Q: What is the target?

A: It is a thiol-disulfide isomerase/thioredoxin from Flavobacteriaceae, and the binder is a nanobody.

Q: Here is the target sequence: MEISNSTAGEVVKIKETLVMQALENALSYSAYRDLVATHALDNTSTGHEQTEALSEYTQLNNARMRRLDKTLKSAEAITERFKNFSKRQTWLVLTESWCGDAAQSLPAIQKVAGLAPNIDFKIVLRDEHPKLMDAFLTNGSRSIPKLILFDEEQQKISADWGPRPSKATQMVQNYKAEHGSLTPEFKKDLQVWYTKDKGQNIFDDLAALIA

And the starting nanobody: QVQLVESGGGLVQAGDSLRLSCAASGRTRGILAAGWFRQALGKEREFVAVIRWIEGRTYYTDSVKGRFTISRDNAKNTVYLQMNSLKPEDTAVYYCARSRRYLGGGYHKEEYFNYWGQGTQVTVSS

A model of the two together, with the target as the first chain:
């Protein structure tokens, strides 16, 4: 129980309130893609900090997302699971244009959410929603992407996911345990892993969240 | 560099309408939001309206909802503020502003706007 409000005889949870507030200003996937493309062309990035590195990552991520939008395919079992999903949910993700993990995951999230008529996929920027991000830390850090599954009928958060799919999370944990930190070489290896996995671990994780 | 020029201000009676215009010139690619702010004599500049460029979503301060409408004409690089049912308390210098920031989270803070016009006076007599 994150928060309760007993004055009205109703339980009010701060996480659900923050999600509902963020949704008032959320982007569709297509609007987010347009935003990323706009920043890529302008040599800027989303987020409060503006650096050449973040703009370069934004340019790479725009190209990456464009390819993934066209090429990702879900297996038949995954496709049927999402097509048959009957609960009304809003899927809200916190992201920034410069994040490589987000560029790999958001097209996959869109792919399966788009199969489900009852799922509405919405996007907000991490730096524009600091209270929401702080309510969904990963091991104490403001890690993105962070996906939040919100059940519309119950007005409750049913799950969250991120910043990485389960196998990639294991890769990162193993590397940090051995080397202490993530090197540029490892970050490149992680992107290669995403390319070879073709979104399948992401699809498996997401299907498990709606089971 | 972007230059903004407001026009359309003036002296009107309570209940009248005015339409403010804000033409932009210069490097307008990458603008993600446009807005109107106002400053009454002796007061701090306050938010009036914003339009987010990507999706066209609009937001208004409570005192102008239902009376004011922000809109845009992409071909003319111009943003408008249609002000209906004007009241004496709407008297202010109106400033247009543009931002290269996506203004998510409903933020309407003037420090997030990169470019400002010189302002145009609107005076509403009772």
């Amino acid at each position: 129980m994150e928060i309760s409000n007993s004055t009205a005889g109703e339980v009010v949870k701060i996480k659900e309130t923050l999600v509902m507030q963020a949704l008032e200003n959320a982007l569709s996937y297509s609007a987010y893609r347009d935003l990323v493309a706009t920043h890529a062309l302008d040599n800027t990035s989303t987020g409060h900090e503006q650096t050449e590195a973040l703009s370069e990552y934004t340019q790479l991520n725009n190209a990456r997302m464009r390819r993934l939008d066209k090429t990702l395919k879900s297996a038949e079992a995954i496709t049927e699971r999402f097509k048959n999903f009957s609960k009304r949910q809003t899927w809200l993700v916190l992201t920034e244009s410069w994040c490589g993990d987000a560029a790999q995951s958001l097209p996959a999230i869109q792919k399966v959410a788009g199969l489900a008529p009852n799922i509405d996929f919405k996007i907000v920027l991490r730096d524009e929603h600091p209270k929401l991000m702080d309510a969904f830390l990963t091991n104490g850090s403001r890690s993105i992407p962070k996906l939040i599954l919100f059940d519309e009928e119950q007005q409750k958060i049913s799950a969250d996911w991120g910043p990485r799919p389960s196998k990639a999370t294991q890769m990162v944990q193993n590397y940090k345990a051995e080397h202490g930190s993530l090197t540029p070489e490892f970050k490149k290896d992680l992107q290669v892993w995403y390319t070879k996995d073709k979104g399948q671990n992401i699809f498996d994780d997401l299907a498990a969240l709606i089971a | 560099q972007v230059q903004l020029v407001e026009s359309g201000g003036g002296l009107v009676q309570a209940g009248d309408s005015l339409r403010l215009s804000c033409a932009a010139s210069g490097r307008t690619r990458g603008i993600l939001a446009a807005g109107w702010f106002r400053q009454a004599l002796g007061k701090e500049r306050e938010f009036v309206a914003v339009i987010r460029w990507i999706e066209g979503r609009t937001y208004y301060t409570d005192s102008v909802k239902g009376r004011f409408t922000i809109s845009r004409d992409n071909a003319k690089n111009t943003v408008y503020l249609q002000m209906n049912s004007l009241k004496p308390e709407d008297t202010a210098v109106y400033y247009c502003a543009r931002s290269r920031r996506y203004l998510g989270g409903g933020y309407h803070k003037e420090e997030y706007f990169n470019y400002w016009g010189q302002g145009t006076q609107v005076t509403v007599s009772s």

Where do they meet?

A: The site includes a hydrophobic patch around target Leu27 and Leu35, the polar Asn25 and His48, and the acidic Asp42 and Glu128. Numbering runs sequentially along each chain, not by an antibody scheme. All structures and binding effects here come from computation rather than measurement.

Q: With the starting design as the reference, what about arginine 52 to glycine with isoleucine 54 to phenylalanine?

A: In CDR2, Arg52 rests against target Asn25 and hydrogen-bonds to its backbone, while Ile54 lies on target Ala31, Asp34 and Leu35. The pair is predicted to impair binding. No reliable pose emerges, so either the shortened polar residue or the added bulk could be responsible.

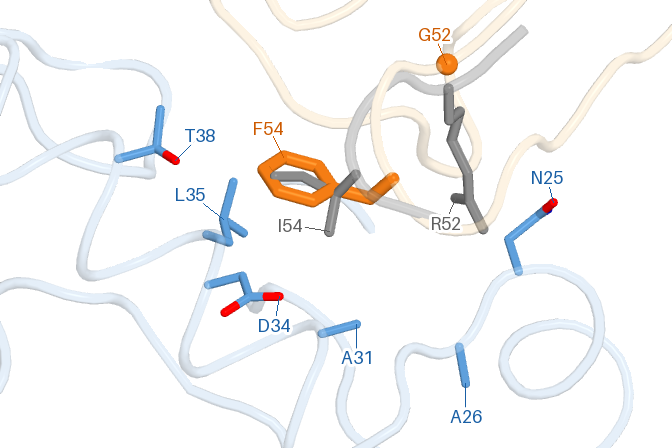
Arginine 52 to glycine and isoleucine 54 to phenylalanine, old side chains gray and new orange, with target Asn25, Ala31 and Leu35 in blue. Each close-up shows one of several predicted models, with close polar atoms joined by dashes; only those that persist from model to model count as bonds in the text.

Q: And leucine 103 to phenylalanine?

A: This CDR3 leucine only grazes target Glu128. The mutation is computed to be strongly unfavorable, leaving the binder's placement uncertain. So slight a contact does not explain the loss.

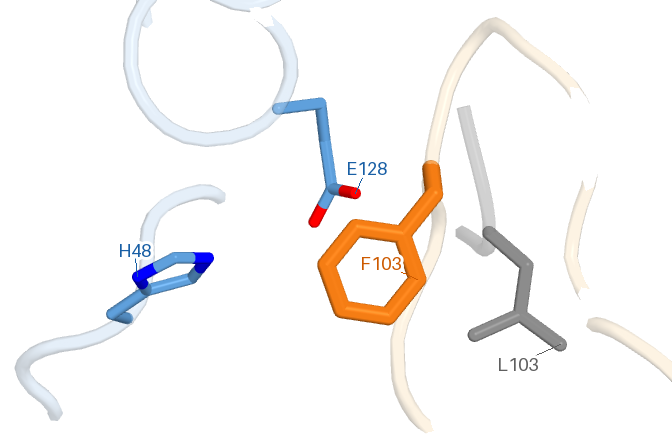
Leucine 103 to phenylalanine, overlaid on the reference pose near target His48 and Glu128.

Q: What does arginine 101 to threonine do?

A: Arg101, in CDR3, hydrogen-bonds to target His48 and forms a salt bridge with Glu128. Threonine is predicted to destabilize the complex greatly. There is no dependable pose, but a short, neutral side chain presumably leaves that acid without a charged partner.

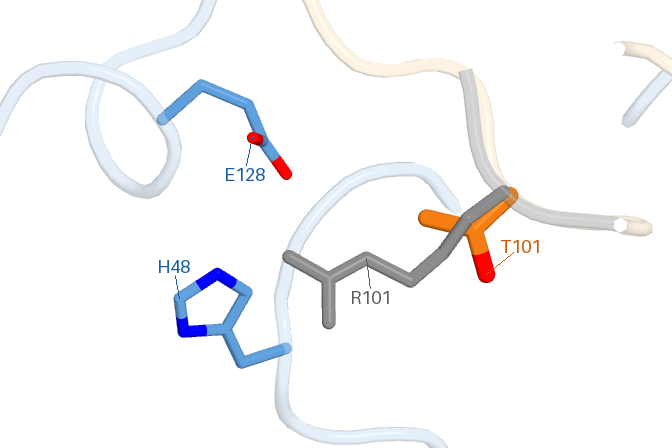
Arginine 101 to threonine, overlaid on the reference pose near target His48 and Glu128.

Q: How about arginine 29 to asparagine with glutamate 55 to tryptophan?

A: Arg29 in CDR1 brushes target Leu41 and Asp42, and Glu55 in CDR2 just reaches target Leu27. Together the mutations are predicted to be very harmful, with no clear binding arrangement. Tryptophan may be too large here, though its effect is not isolated.

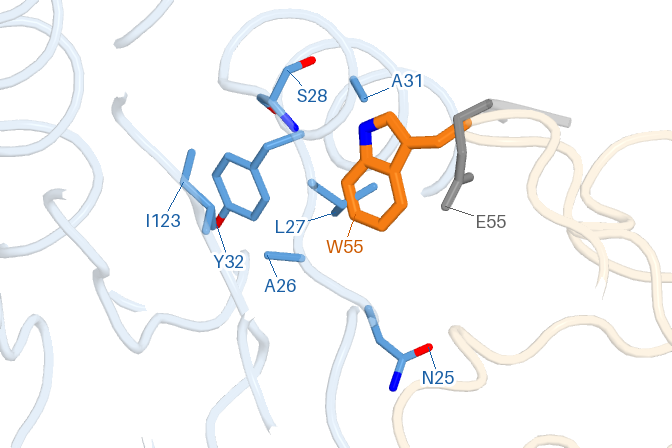
Glutamate 55 to tryptophan, overlaid on the reference pose near target Leu27, Ser28 and Ala31.

Q: And tyrosine 59 to arginine?

A: Tyr59 in CDR2 leans on target Asn25 and hydrogen-bonds to it and to the Glu24 backbone. Arginine is predicted to improve binding, and this design becomes the reference. Arg59 keeps the Asn25 bond, binder Arg52 shifts from that residue's backbone to its side chain, and binder Glu55 gains a bond to target Ser28 and contact with Ala31. A flexible donor may let the whole loop settle better.

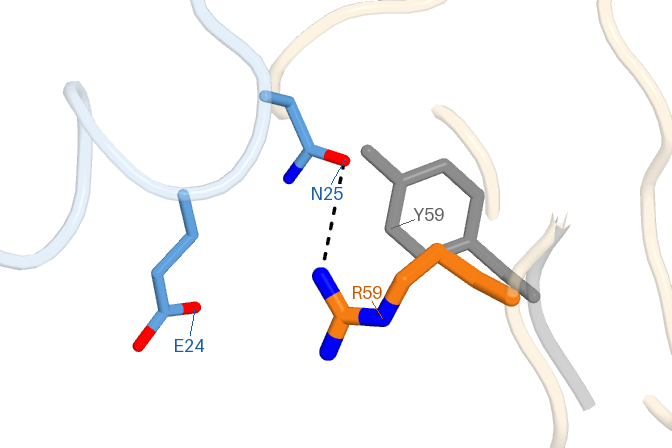
Tyrosine 59 to arginine, with target Glu24 and Asn25.

Q: What about arginine 101 to glutamine with tyrosine 112 to arginine?

A: Both CDR3 residues press against and hydrogen-bond to target His48, and Arg101 also pairs with target Glu128. The combination is predicted to stabilize the complex and is carried forward. Gln101 bonds to the target Ser45 backbone, while Arg112 takes over the Glu128 salt bridge. Nearby backbone bonds rearrange too. Relocating the charge may be why Arg101 is dispensable here, unlike in the threonine design.

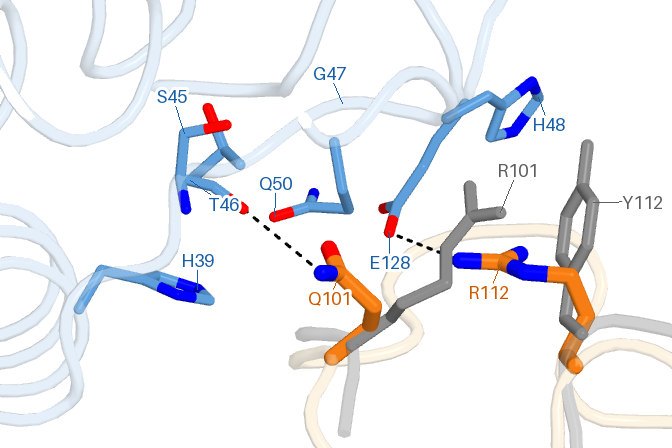
Arginine 101 to glutamine and tyrosine 112 to arginine, with target Ser45, His48 and Glu128.

Q: And glutamine 101 to leucine with glycine 104 to tyrosine?

A: Gln101 holds that Ser45 bond, and the backbone of Gly104 in CDR3 bonds to target Asn25 and Glu128. This design is computed to be highly unfavorable, and its pose is unresolved. Leucine's side chain cannot hydrogen-bond, and tyrosine may crowd a close backbone approach; either could matter.

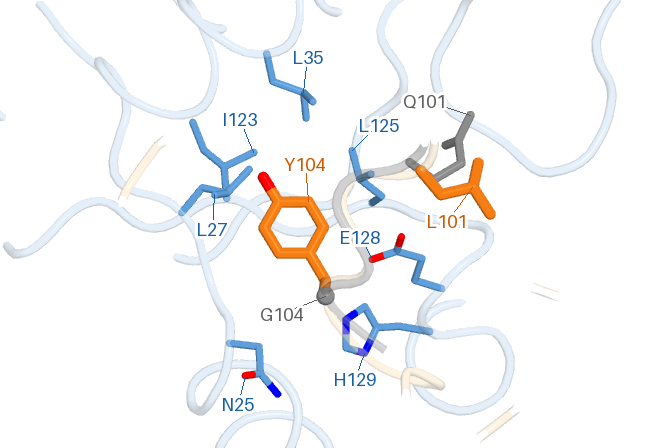
Glutamine 101 to leucine and glycine 104 to tyrosine, overlaid on the reference pose near target Asn25, Leu27 and Glu128.

Q: What happens with leucine 32 to isoleucine and arginine 112 to isoleucine?

A: Leu32 in CDR1 sits against target Leu35, Thr38 and His39, while Arg112 pairs with target Glu128. The mutations are predicted to impair binding severely, with no trustworthy pose. Losing the salt bridge is a plausible cause, although altered branching at binder position 32 could contribute.

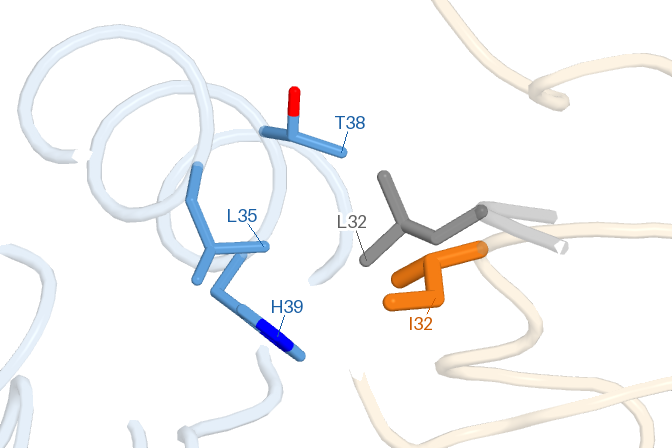
Leucine 32 to isoleucine, with target Leu35, Thr38 and His39.

Q: And arginine 52 to leucine?

A: In the reference, Arg52 hydrogen-bonds to target Asn25. Leucine is predicted to be harmful. It finds no lasting contact, and binder Leu32 loses touch with target Thr38 and His39. A hydrophobic side chain probably suits this polar edge poorly.

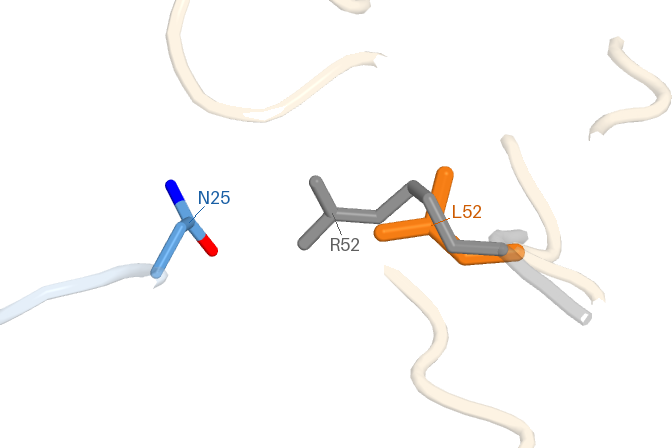
Arginine 52 to leucine, with target Asn25.

Q: How does arginine 29 to alanine with tyrosine 102 to asparagine fare?

A: Arg29 skims target Leu41 and Asp42. Tyr102 in CDR3 covers target Leu27 and Leu35 and bonds to the Asn25 backbone. The pair is predicted to destabilize the complex sharply. No pose is convincing, but removing an aromatic ring from the hydrophobic patch is a likely contributor.

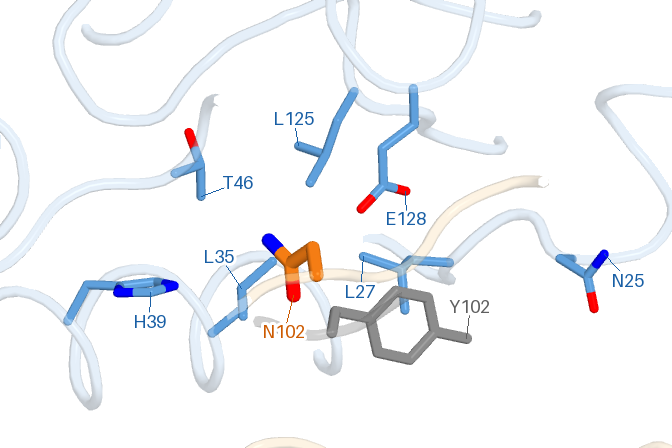
Tyrosine 102 to asparagine, overlaid on the reference pose near target Asn25, Leu27 and Leu35.

Q: What about isoleucine 54 to tyrosine with glutamine 101 to serine?

A: Ile54 meets the target helix at Ala31, Asp34 and Leu35, and Gln101 bonds to the target Ser45 backbone. The result is computed to be very unfavorable, with uncertain geometry. Tyrosine may be too bulky for the helix face, or serine too short to reach its partner.

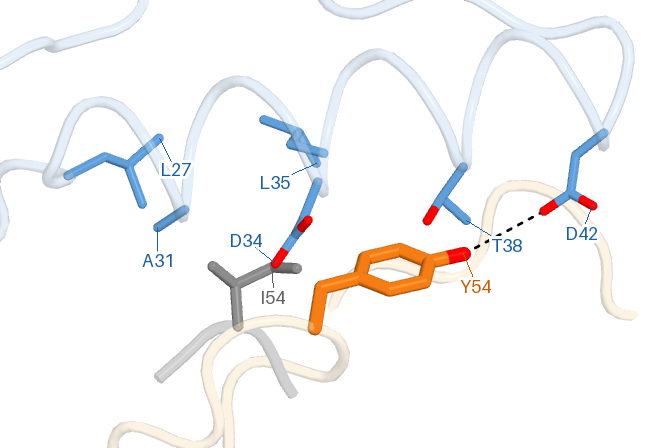
Isoleucine 54 to tyrosine, with target Ala31, Asp34 and Leu35.

Q: And arginine 52 to lysine with arginine 59 to glutamate?

A: Both arginines hydrogen-bond to target Asn25, and in the current reference Arg59 also bonds to the target Glu24 backbone. The pair is predicted to be harmless but brings no gain, so the reference stays. Lys52 preserves its Asn25 bond, whereas Glu59 hardly reaches that residue. Keeping a donor nearby may make the charge reversal tolerable.

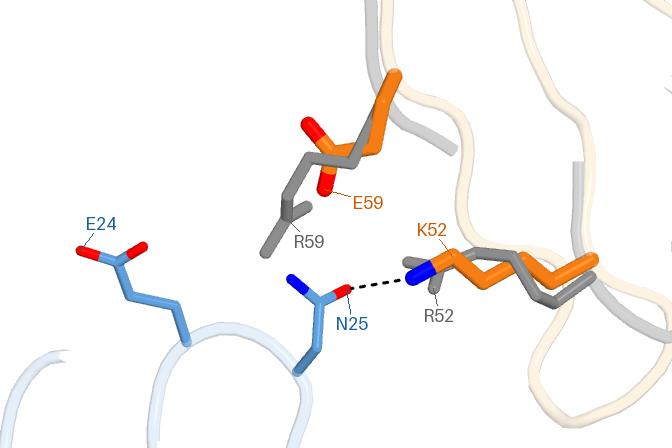
Arginine 52 to lysine and arginine 59 to glutamate, with target Glu24 and Asn25.

Q: What of arginine 27 to tyrosine with arginine 29 to histidine?

A: In CDR1, Arg27 forms a salt bridge with target Asp42, while Arg29 lightly touches target Leu41 and Asp42. These mutations are predicted to impair binding. His29 settles against both target residues, but Tyr27 only grazes Asp42. Binder Arg100 also loses its Asp42 salt bridge, and binder Leu32 slips off target Thr38 and His39. The new packing apparently cannot replace the charge pairing.

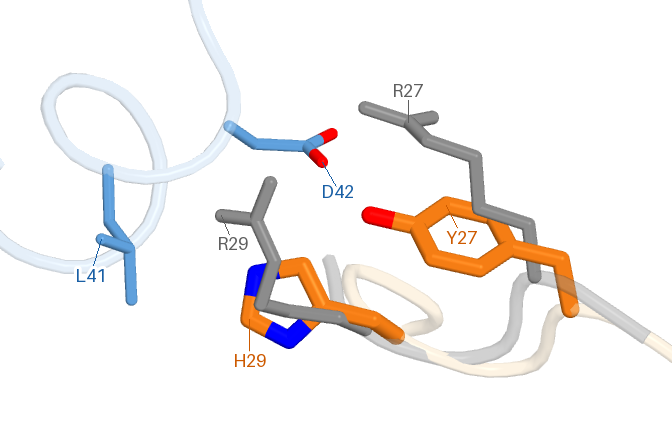
Arginine 27 to tyrosine and arginine 29 to histidine, with target Leu41 and Asp42.

Q: And leucine 103 to arginine?

A: Leu103 now bonds through its backbone to target Glu128. Arginine is predicted to be very harmful, giving no credible pose despite the nearby acid. Since phenylalanine is also unfavorable, leucine may help shape the loop, though the contacts do not establish this.

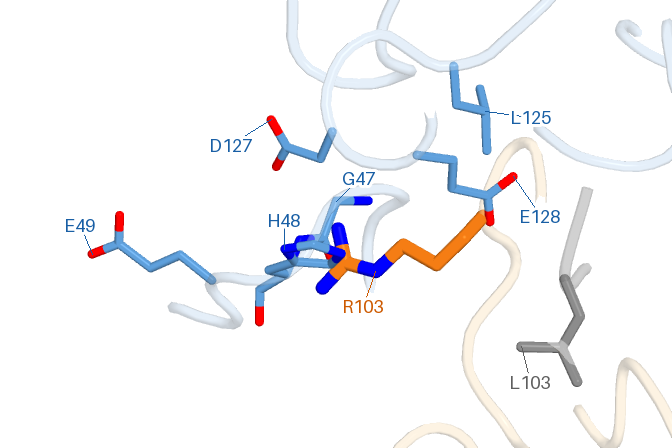
Leucine 103 to arginine, overlaid on the reference pose near target His48, Asp127 and Glu128.

Q: How about arginine 52 to asparagine with glycine 106 to leucine?

A: Arg52 bonds to target Asn25, while Gly106 in CDR3 has no persistent target contact. The pair is predicted to improve binding greatly, making this the new reference. Asn52 has no steady target partner, but Leu106 nestles against target Glu128 and Pro130 and bonds to Glu128 through its own backbone. Binder Gly105 switches its backbone bond to target His129, and binder Glu55 adds contacts with target Leu27 and the Ser28 backbone. Added nonpolar packing plausibly helps, although neither mutation is seen alone.

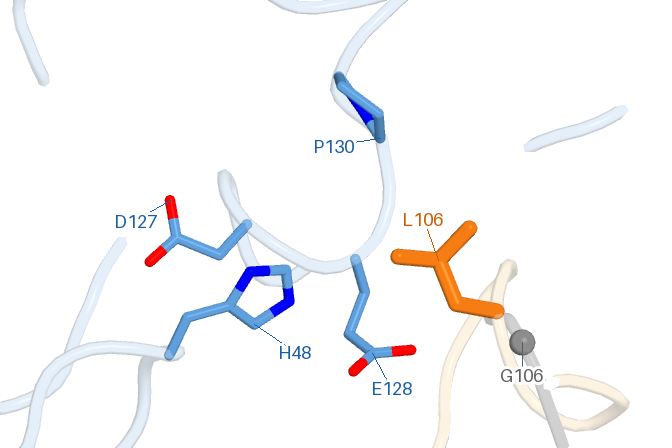
Glycine 106 to leucine, with target Asp127, Glu128 and Pro130.

Q: And arginine 59 to histidine with glycine 104 to phenylalanine?

A: Arg59 bonds to target Asn25 and the Glu24 backbone, and Gly104 uses its backbone to bond to target Glu128. The mutations are predicted to destabilize the complex severely, leaving no reliable pose. As with tyrosine at binder position 104, there may be no room for a ring, but both designs carry another mutation.

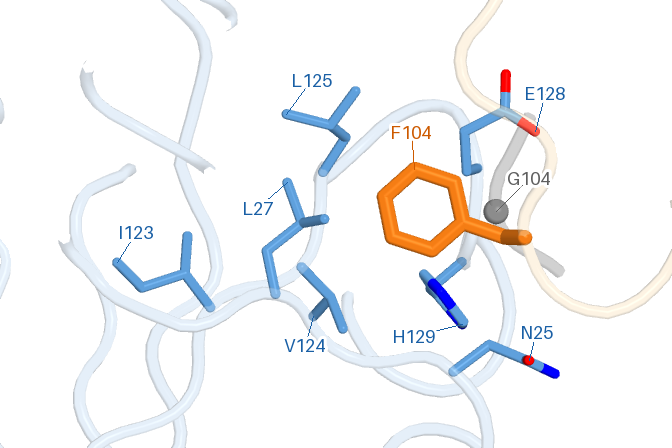
Glycine 104 to phenylalanine, with target Asn25, Leu125 and Glu128.

Q: What does phenylalanine 113 to tyrosine do?

A: Phe113 in CDR3 makes no sustained target contact. The mutation is computed to be neutral and is not kept. Tyr113 also stays off the target, which probably explains the tolerance, despite some shifted contacts elsewhere.

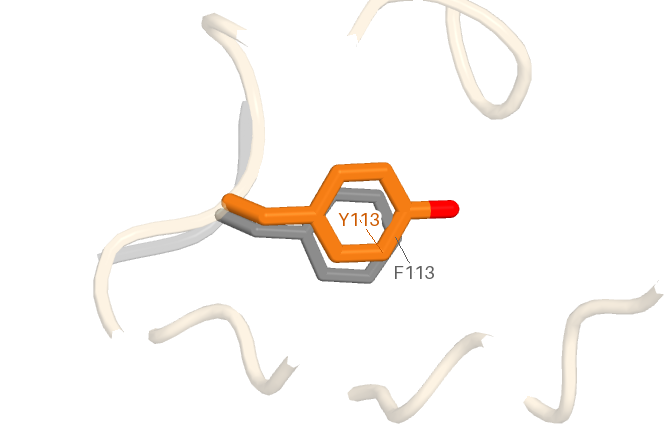
Phenylalanine 113 to tyrosine, with no target residue near enough to draw.

Q: Which design comes out best overall?

A: It combines tyrosine 59 to arginine, arginine 101 to glutamine, tyrosine 112 to arginine, arginine 52 to asparagine and glycine 106 to leucine. It is computed to be far more favorable than the start, with a confidently modelled interface.

Its sequence is: QVQLVESGGGLVQAGDSLRLSCAASGRTRGILAAGWFRQALGKEREFVAVINWIEGRTRYTDSVKGRFTISRDNAKNTVYLQMNSLKPEDTAVYYCARSRQYLGGLYHKEERFNYWGQGTQVTVSS

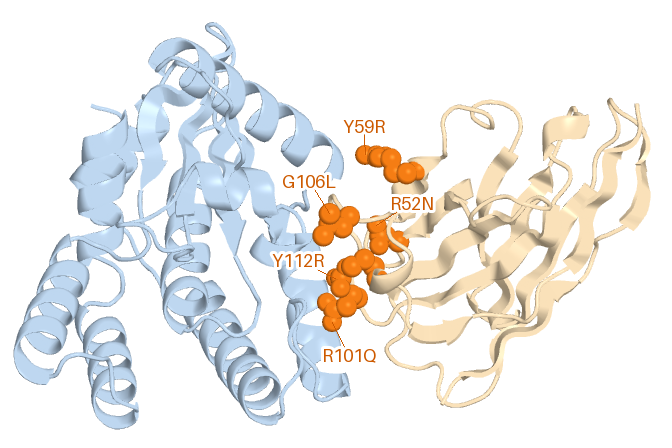
The whole final complex, target pale blue and binder pale orange, with side chains that differ from the start as orange spheres.

Q: So what does this target want from a binder?

A: The predictions favor hydrophobic cover for target Leu27, Ala31 and Leu35, supplied by the binder's aromatic Tyr102 and compact Ile54, with binder Leu32 against target His39. They favor positive partners for the acids: binder Arg100 for target Asp42, and binder Arg112 for target Glu128. In CDR3, Gln101 reaches the target backbone at Ser45 and Gly47, Gly104 and Gly105 offer backbone bonds, and Leu106 covers target Pro130. In CDR2, polar Glu55 and Arg59 engage target Ser28 and Asn25 respectively, with some latitude among polar residues at binder positions 52 and 59.

The predictions disfavor removing an acid's partner without a replacement, putting leucine at binder position 52, or exchanging binder Leu103 for phenylalanine or arginine. Aromatic rings at binder positions 54, 55 and 104, and a small polar residue at 102, also look best avoided, though that evidence comes only from paired mutations.